# Substitutions in a nanobody against a plasmid stabilization protein

The target is a bacterial plasmid stabilization system protein.

Target sequence: MYAIVVHRRAARYLRKLPQDQQVKIKHVLAQMKNGPLGLSGIKSMVGDWAGYRRIRVGNVRIIFWIDELKNVVYVDHIGPRGDVYKDKT

Starting nanobody, numbered sequentially along the chain: EVQLVESGGGLVQAGGSLRLSCAASGFTVDDYRMGWYRQAPGKQRVVVASIFLYNYKNYPDSVKGRFTISRDNAKNTVYLQMNSLKPEDTAVYYCAKGTFGDDGSEKHWGQGTQVTVSS

A model of the two together, with the target as the first chain:
Amino acid sequence: MYAIVVHRRAARYLRKLPQDQQVKIKHVLAQMKNGPLGLSGIKSMVGDWAGYRRIRVGNVRIIFWIDELKNVVYVDHIGPRGDVYKDKT
Amino acid sequence: EVQLVESGGGLVQAGGSLRLSCAASGFTVDDYRMGWYRQAPGKQRVVVASIFLYNYKNYPDSVKGRFTISRDNAKNTVYLQMNSLKPEDTAVYYCAKGTFGDDGSEKHWGQGTQVTVSS
Repeated sequence: MYAIVVHRRAARYLRKLPQDQQVKIKHVLAQMKNGPLGLSGIKSMVGDWAGYRRIRVGNVRIIFWIDELKNVVYVDHIGPRGDVYKDKT
Repeated sequence: EVQLVESGGGLVQAGGSLRLSCAASGFTVDDYRMGWYRQAPGKQRVVVASIFLYNYKNYPDSVKGRFTISRDNAKNTVYLQMNSLKPEDTAVYYCAKGTFGDDGSEKHWGQGTQVTVSS
């Protein structure tokens, strides 16, 4: 079973979201405790972010990495998907 | 205002070492991915070291084992220790604060510091 460590900036963003979105994201984080790579929709990040993974939950993106030696998932970022605003202008 | 000031560059013989420093202001270096990049004349700026939250570090194969990124949170400063330098390491080196985006992540850059490695 994995420990989930959420960075304070990510936790702050999560707290600002509507409650129904908070519940969805918290459910995804709870599922990571049973093995984060068992979730569907995980993508490996490349380039500057190599070593990190991302998963999208609605219009929100969770960026994390896994310490397999300690069985810890570090959630570094929870935030909006980057392209959403471009489509509205 | 975010500011990044690189220092420690210079001329060094092949096989030598340099330590670059990046003094940051306007944010806490422990809260963000920080990176070192380099740009040789006529080439794209490429990443050579990254340090993430909880000190997770990543390097391309071309510098792995020779370069080490670190940070000193008390001084709000990021370092790049460069060992076993080669002429192909000659470039302007930039410190960057990472910001999460899709594939076009926004970055804040310093002015750069020149590293020249003579054969």

All structures and binding outcomes here are computed predictions, not measurements.

## 1. L53K and F100D

Q: Would L53K with F100D make a stronger or weaker candidate?

A: Weaker, the prediction suggests, so the starting nanobody remains our reference. Its CDR2 Leu53 rests against target His7 and Asp76, and its CDR3 Phe100 against target Trp49, Ile63 and His77. Charged replacements may spoil this packing, but the variant has no reliable pose to inspect.

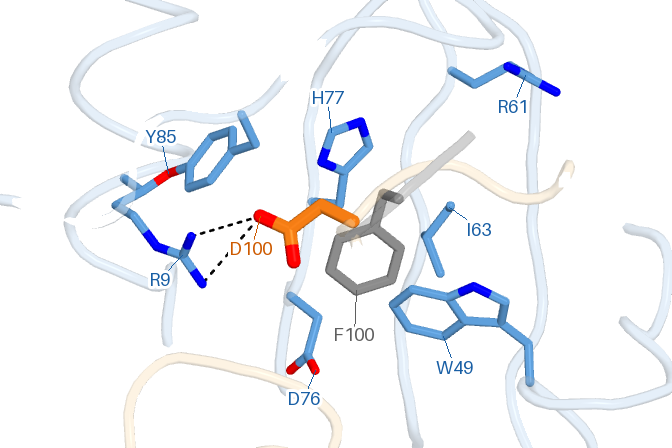
F100D near target Trp49, Ile63 and His77, with the old side chain gray, the new one orange and target residues blue. Here and below, any dashes link polar atoms that lie close in one sampled model; the discussion ignores those that don't recur across predictions.

## 2. G101E and S105R

Q: How do G101E and S105R affect binding?

A: Predicted binding is about unchanged, and the reference stays. In CDR3, Arg105 trades serine's hydrogen bond to target Trp49 for contact with the like-charged Lys86, while Glu101 grazes target Arg61. New contacts from binder Phe100 to target Arg9 and Arg61 may compensate.

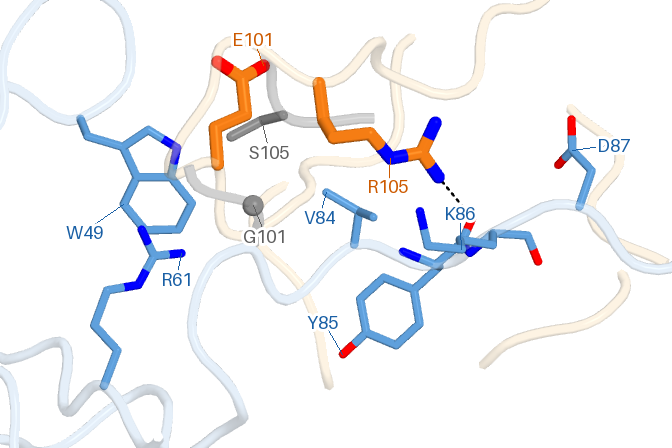
S105R and G101E with target Trp49, Arg61 and Lys86.

## 3. Y32Q and L53R

Q: With Y32Q and L53R, is the binder stronger or weaker?

A: Weaker, as modelled, with no dependable pose. CDR1 Tyr32 has no steady target contact in the reference, so the likelier cost is replacing binder Leu53 with a long, charged side chain.

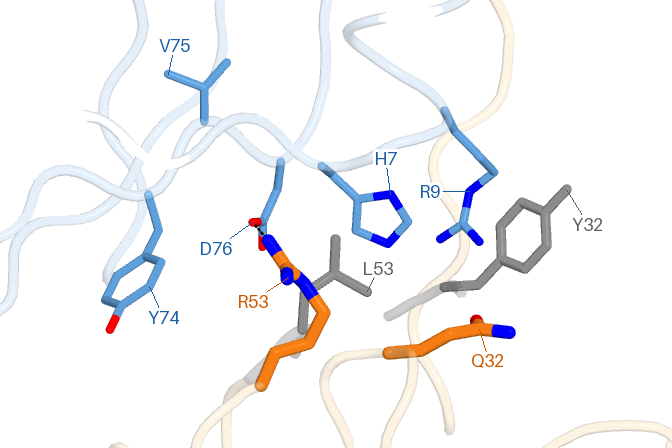
L53R and Y32Q with target His7, Arg9 and Asp76.

## 4. D31W and S105Y

Q: Would D31W with S105Y be a stronger or weaker candidate?

A: Weaker, by prediction. Tryptophan cannot reproduce the salt bridge from CDR1 Asp31 to target Arg8, and tyrosine may not fit where binder Ser105 bonds to target Trp49. Without a trustworthy pose, both explanations are tentative.

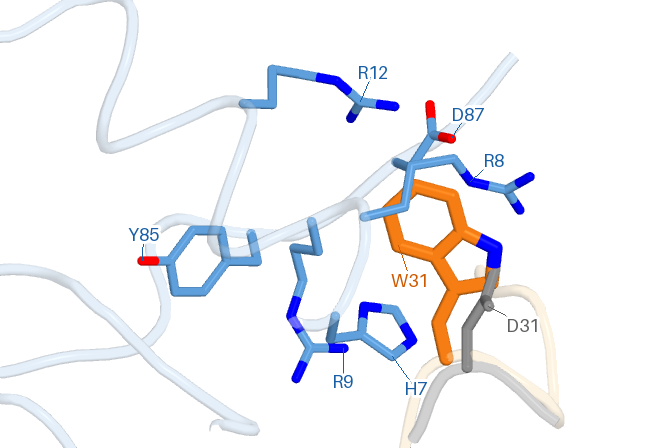
D31W near target His7, Arg8 and Arg9.

## 5. Y54S and F100W

Q: What do Y54S and F100W do to binding?

A: Little change is predicted, and neither is kept. In CDR2, Ser54 gives up tyrosine's packing against target Val5 and His7 but hydrogen-bonds to Trp65 and Asp76, possibly an even trade. Binder Trp100 retains phenylalanine's packing partners.

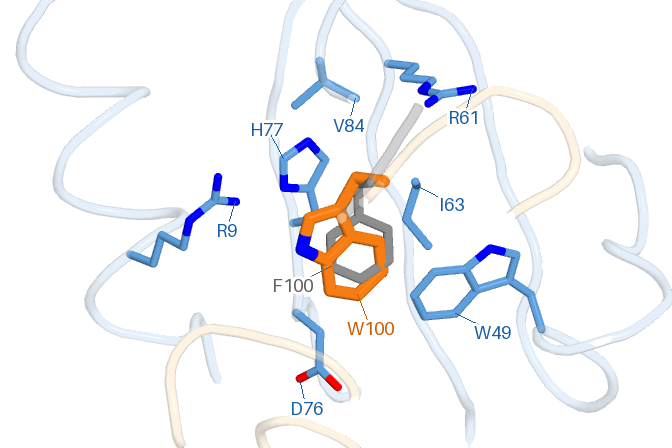
F100W among target Trp49, Arg61, Ile63 and His77.

## 6. Y54Q and Y56G

Q: If Y54Q and Y56G are made, is the binder stronger or weaker?

A: Far stronger in the prediction, and this becomes the reference. Binder Gln54 lies against target His7 and Tyr74, adding hydrogen bonds to Asp76 and the Val75 backbone. Binder Gly56 sheds a ring that contacted target Tyr52 and Trp65, while binder Arg33 gains contact with target Asp48. Removing that bulk may let CDR2 settle better, though neither substitution is tested alone.

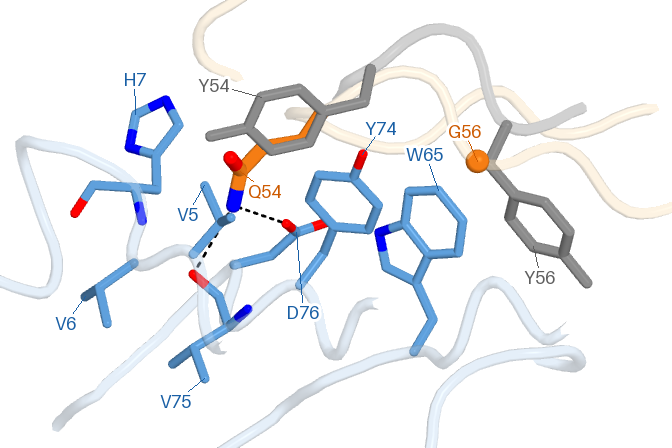
Y54Q and Y56G with target His7, Trp65, Tyr74, Val75 and Asp76.

## 7. G98A and F100Y

Q: Would G98A with F100Y make a stronger or weaker candidate?

A: Weaker, the model suggests. In CDR3, Tyr100 loses phenylalanine's contacts with target Tyr52 and Ile63, and Ala98 loses glycine's light touch on target Trp49. The added hydroxyl may suit this largely hydrophobic patch poorly.

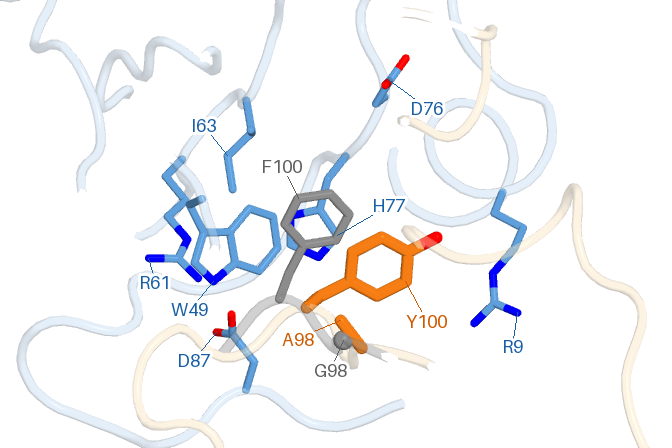
F100Y and G98A with target Trp49, Ile63 and His77.

## 8. D30P and N55F

Q: How does binding respond to D30P and N55F?

A: Predicted binding is severely impaired, and no convincing pose emerges. CDR1 Asp30 and CDR2 Asn55 only brush target His7 and Trp65, respectively, so contacts do not explain the drop. Altered loop shapes might.

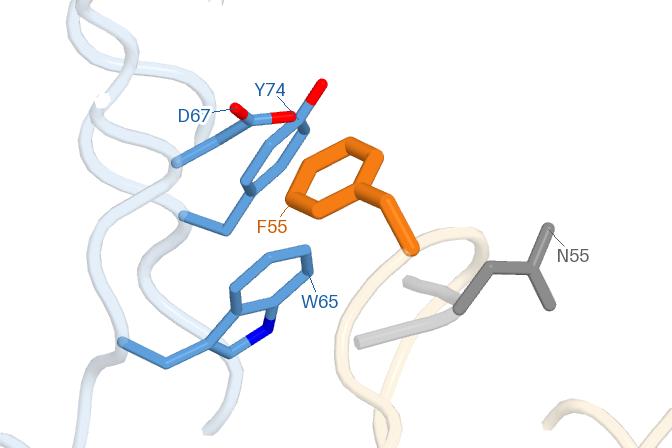
N55F, overlaid on the reference pose, near target Trp65, Asp67 and Tyr74.

## 9. F52G and N58D

Q: With F52G and N58D, would you expect a stronger or weaker binder?

A: Weaker, as computed. CDR2 Phe52 covers target Gly51, Tyr52 and Trp65, packing that glycine cannot supply. Binder Asp58 keeps asparagine's contact with target Ala50 but loses Gly51, so both changes may thin the interface.

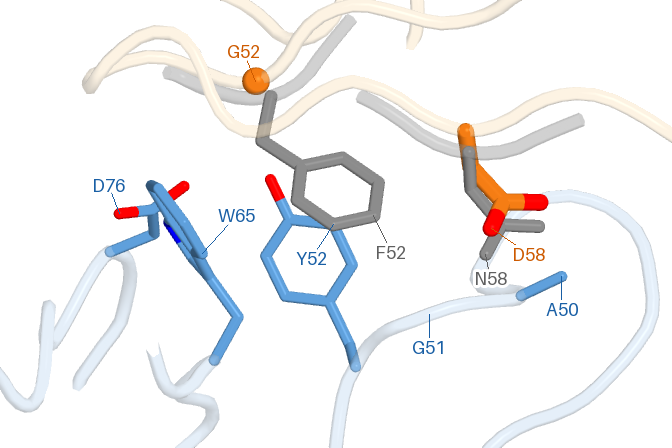
F52G and N58D with target Ala50, Gly51, Tyr52 and Trp65.

## 10. D103S and K107I

Q: Would D103S with K107I be a stronger or weaker candidate?

A: Stronger, by prediction, and both CDR3 substitutions join the reference. Ile107 exchanges lysine's salt bridge to target Asp48 for packing against Asp48 and Trp49. Binder Ser103 skims target Gly82 and Lys86, where aspartate had no steady contact. Covering the tryptophan may be worth more than the charge pair.

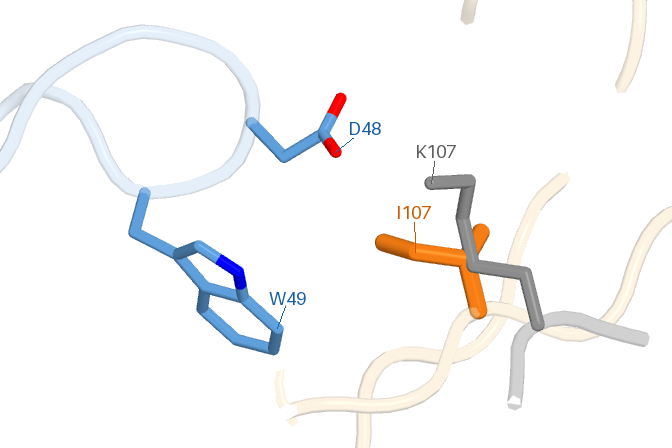
K107I beside target Asp48 and Trp49.

## 11. L53Q and T99V

Q: What is the binding outcome of L53Q and T99V?

A: Modelled binding is impaired. Binder Gln53 keeps leucine's packing and adds a hydrogen bond to target Tyr52, while CDR3 Val99, like threonine, hardly reaches target Trp49. The contacts show no clear loss, though shielding a polar amide from water may be costly.

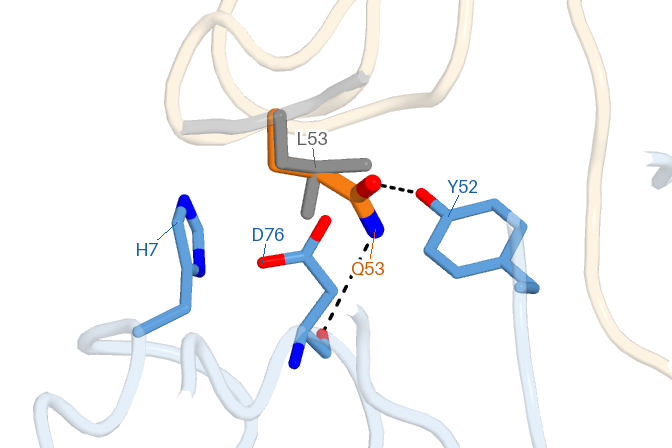
L53Q with target His7, Tyr52 and Asp76.

## 12. R33T and F100W

Q: If R33T and F100W are made, is the binder stronger or weaker?

A: Far weaker in the model. CDR1 Thr33 still meets target Trp49 and Tyr52 but loses arginine's hydrogen bond to the Asp48 backbone, and binder Ile107 slips off target Trp49. Binder Trp100 keeps its predecessor's packing and appears tolerated in design 5, making R33T the likelier cause.

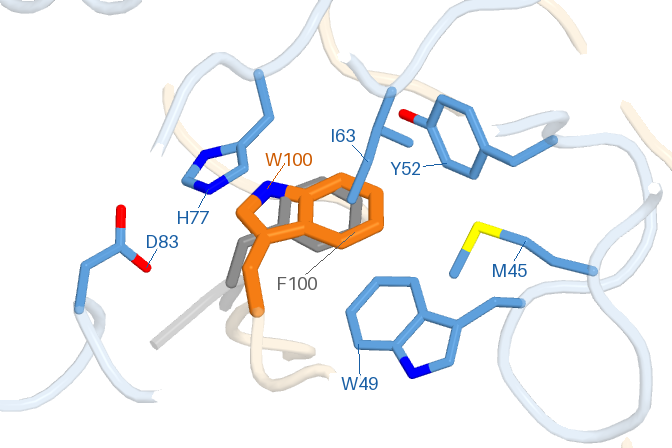
F100W among target Trp49, Tyr52, Ile63 and His77.

## 13. Q54F and S105D

Q: Would Q54F with S105D make a stronger or weaker candidate?

A: Stronger, the prediction suggests, and both enter the reference. Binder Phe54 gives up glutamine's hydrogen bonds but spreads across target Val5, His7 and Tyr74. Binder Asp105 stays against target Trp49 and adds a salt bridge to Arg61. Nonpolar packing, charge pairing or both could account for the gain.

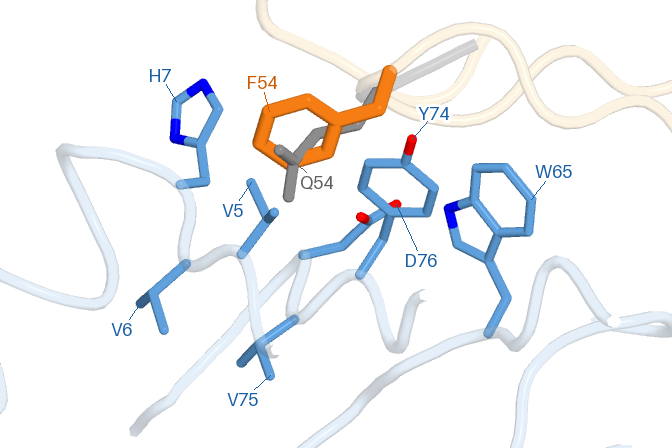
Q54F with target Val5, His7 and Tyr74.

## 14. G101D and D105R

Q: How do G101D and D105R affect binding?

A: Predicted binding is impaired. Binder Arg105 reaches target Met45, Tyr85 and Lys86, but replaces the salt bridge to Arg61 with a like-charge encounter, which may outweigh those gains. Binder Asp101 loses glycine's faint contact with that same arginine.

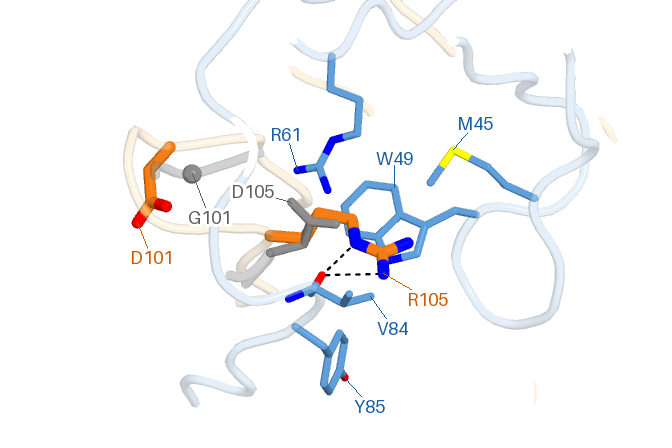
D105R and G101D with target Met45, Trp49, Arg61 and Tyr85.

## 15. Y32L and S50G

Q: With Y32L and S50G, is the binder stronger or weaker?

A: Weaker, as computed. Binder Tyr32 now leans on target Arg9, which leucine scarcely reaches, and CDR2 Gly50 loses serine's slight contact with target Asp48. Aromatic rings pair well with arginine, so that loss may matter despite a new salt bridge from binder Asp31 to target Arg9.

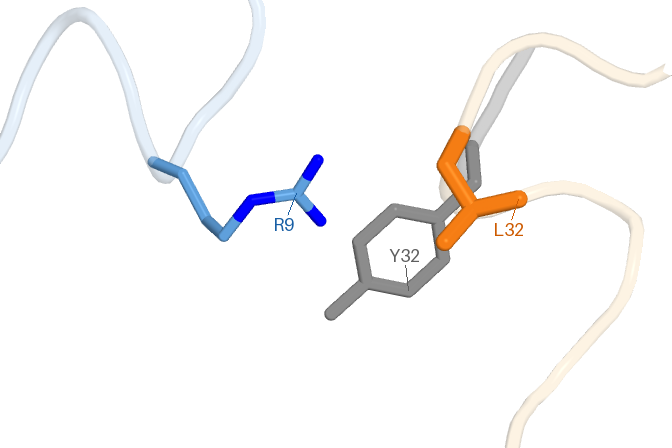
Y32L beside target Arg9.

## 16. F52Y and G98L

Q: Would F52Y with G98L be a stronger or weaker candidate?

A: Far weaker, by prediction. The binder's new Tyr52 adds a hydrogen bond to the target's Ala50 backbone, and binder Leu98 presses on target Trp49. However, binder Arg33 leaves that tryptophan, and binder Leu53 loses its backbone bond to target Asp76. The extra bulk may displace established contacts.

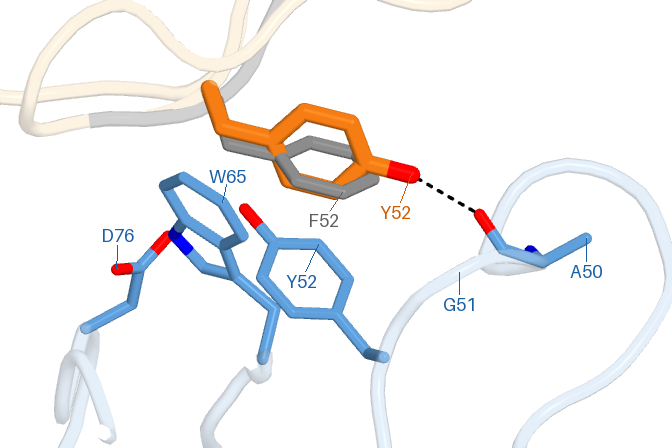
F52Y with target Ala50, Gly51, Tyr52 and Trp65.

## 17. F52R and L53I

Q: What do F52R and L53I do to binding?

A: Modelled binding is impaired. Both CDR2 positions keep their packing partners, but Ile53 lacks leucine's backbone hydrogen bonds to target Trp65 and Asp76. Isoleucine's branching near the backbone may shift the loop, and partly burying arginine's charge may also cost.

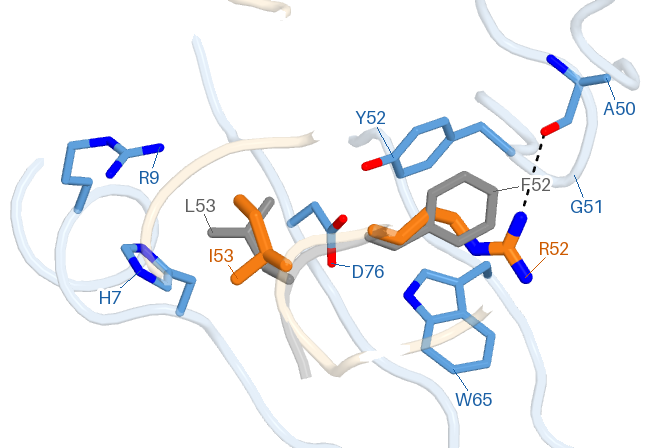
F52R and L53I with target His7, Tyr52, Trp65 and Asp76.

## What this target wants from a binder

Design 13 is the best overall, predicted to bind far better than the start. It carries Y54F, Y56G, D103S, S105D and K107I.

Final sequence: EVQLVESGGGLVQAGGSLRLSCAASGFTVDDYRMGWYRQAPGKQRVVVASIFLFNGKNYPDSVKGRFTISRDNAKNTVYLQMNSLKPEDTAVYYCAKGTFGDSGDEIHWGQGTQVTVSS

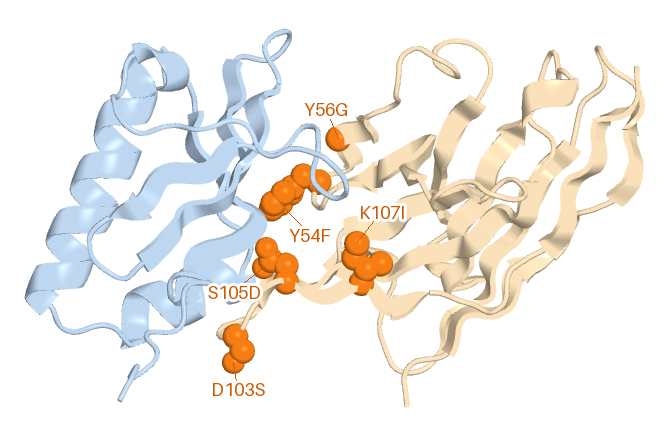
The final complex, with the target pale blue, the binder pale orange and side chains that differ from the start as orange spheres.

The predictions favor surrounding target Trp49 with binder Arg33, an aromatic Phe100 and a nonpolar Ile107, while framework Tyr37 hydrogen-bonds to target Asp48. They favor acidic binder residues at 31 and 105, facing target Arg8 and Arg61, and a ring at 32 against target Arg9. In CDR2, they favor hydrophobic Phe52, Leu53 and Phe54 across the target surface around His7, Trp65 and Tyr74, with a small Gly56 alongside. Glutamine also serves at 54.

On the binder, the predictions discourage polar or charged residues at 53, aspartate or tyrosine at 100, replacing Phe52, shortening Arg33, enlarging Gly98, and combining Pro30 with Phe55. Because every substitution comes paired with another, these single-position preferences remain inferences.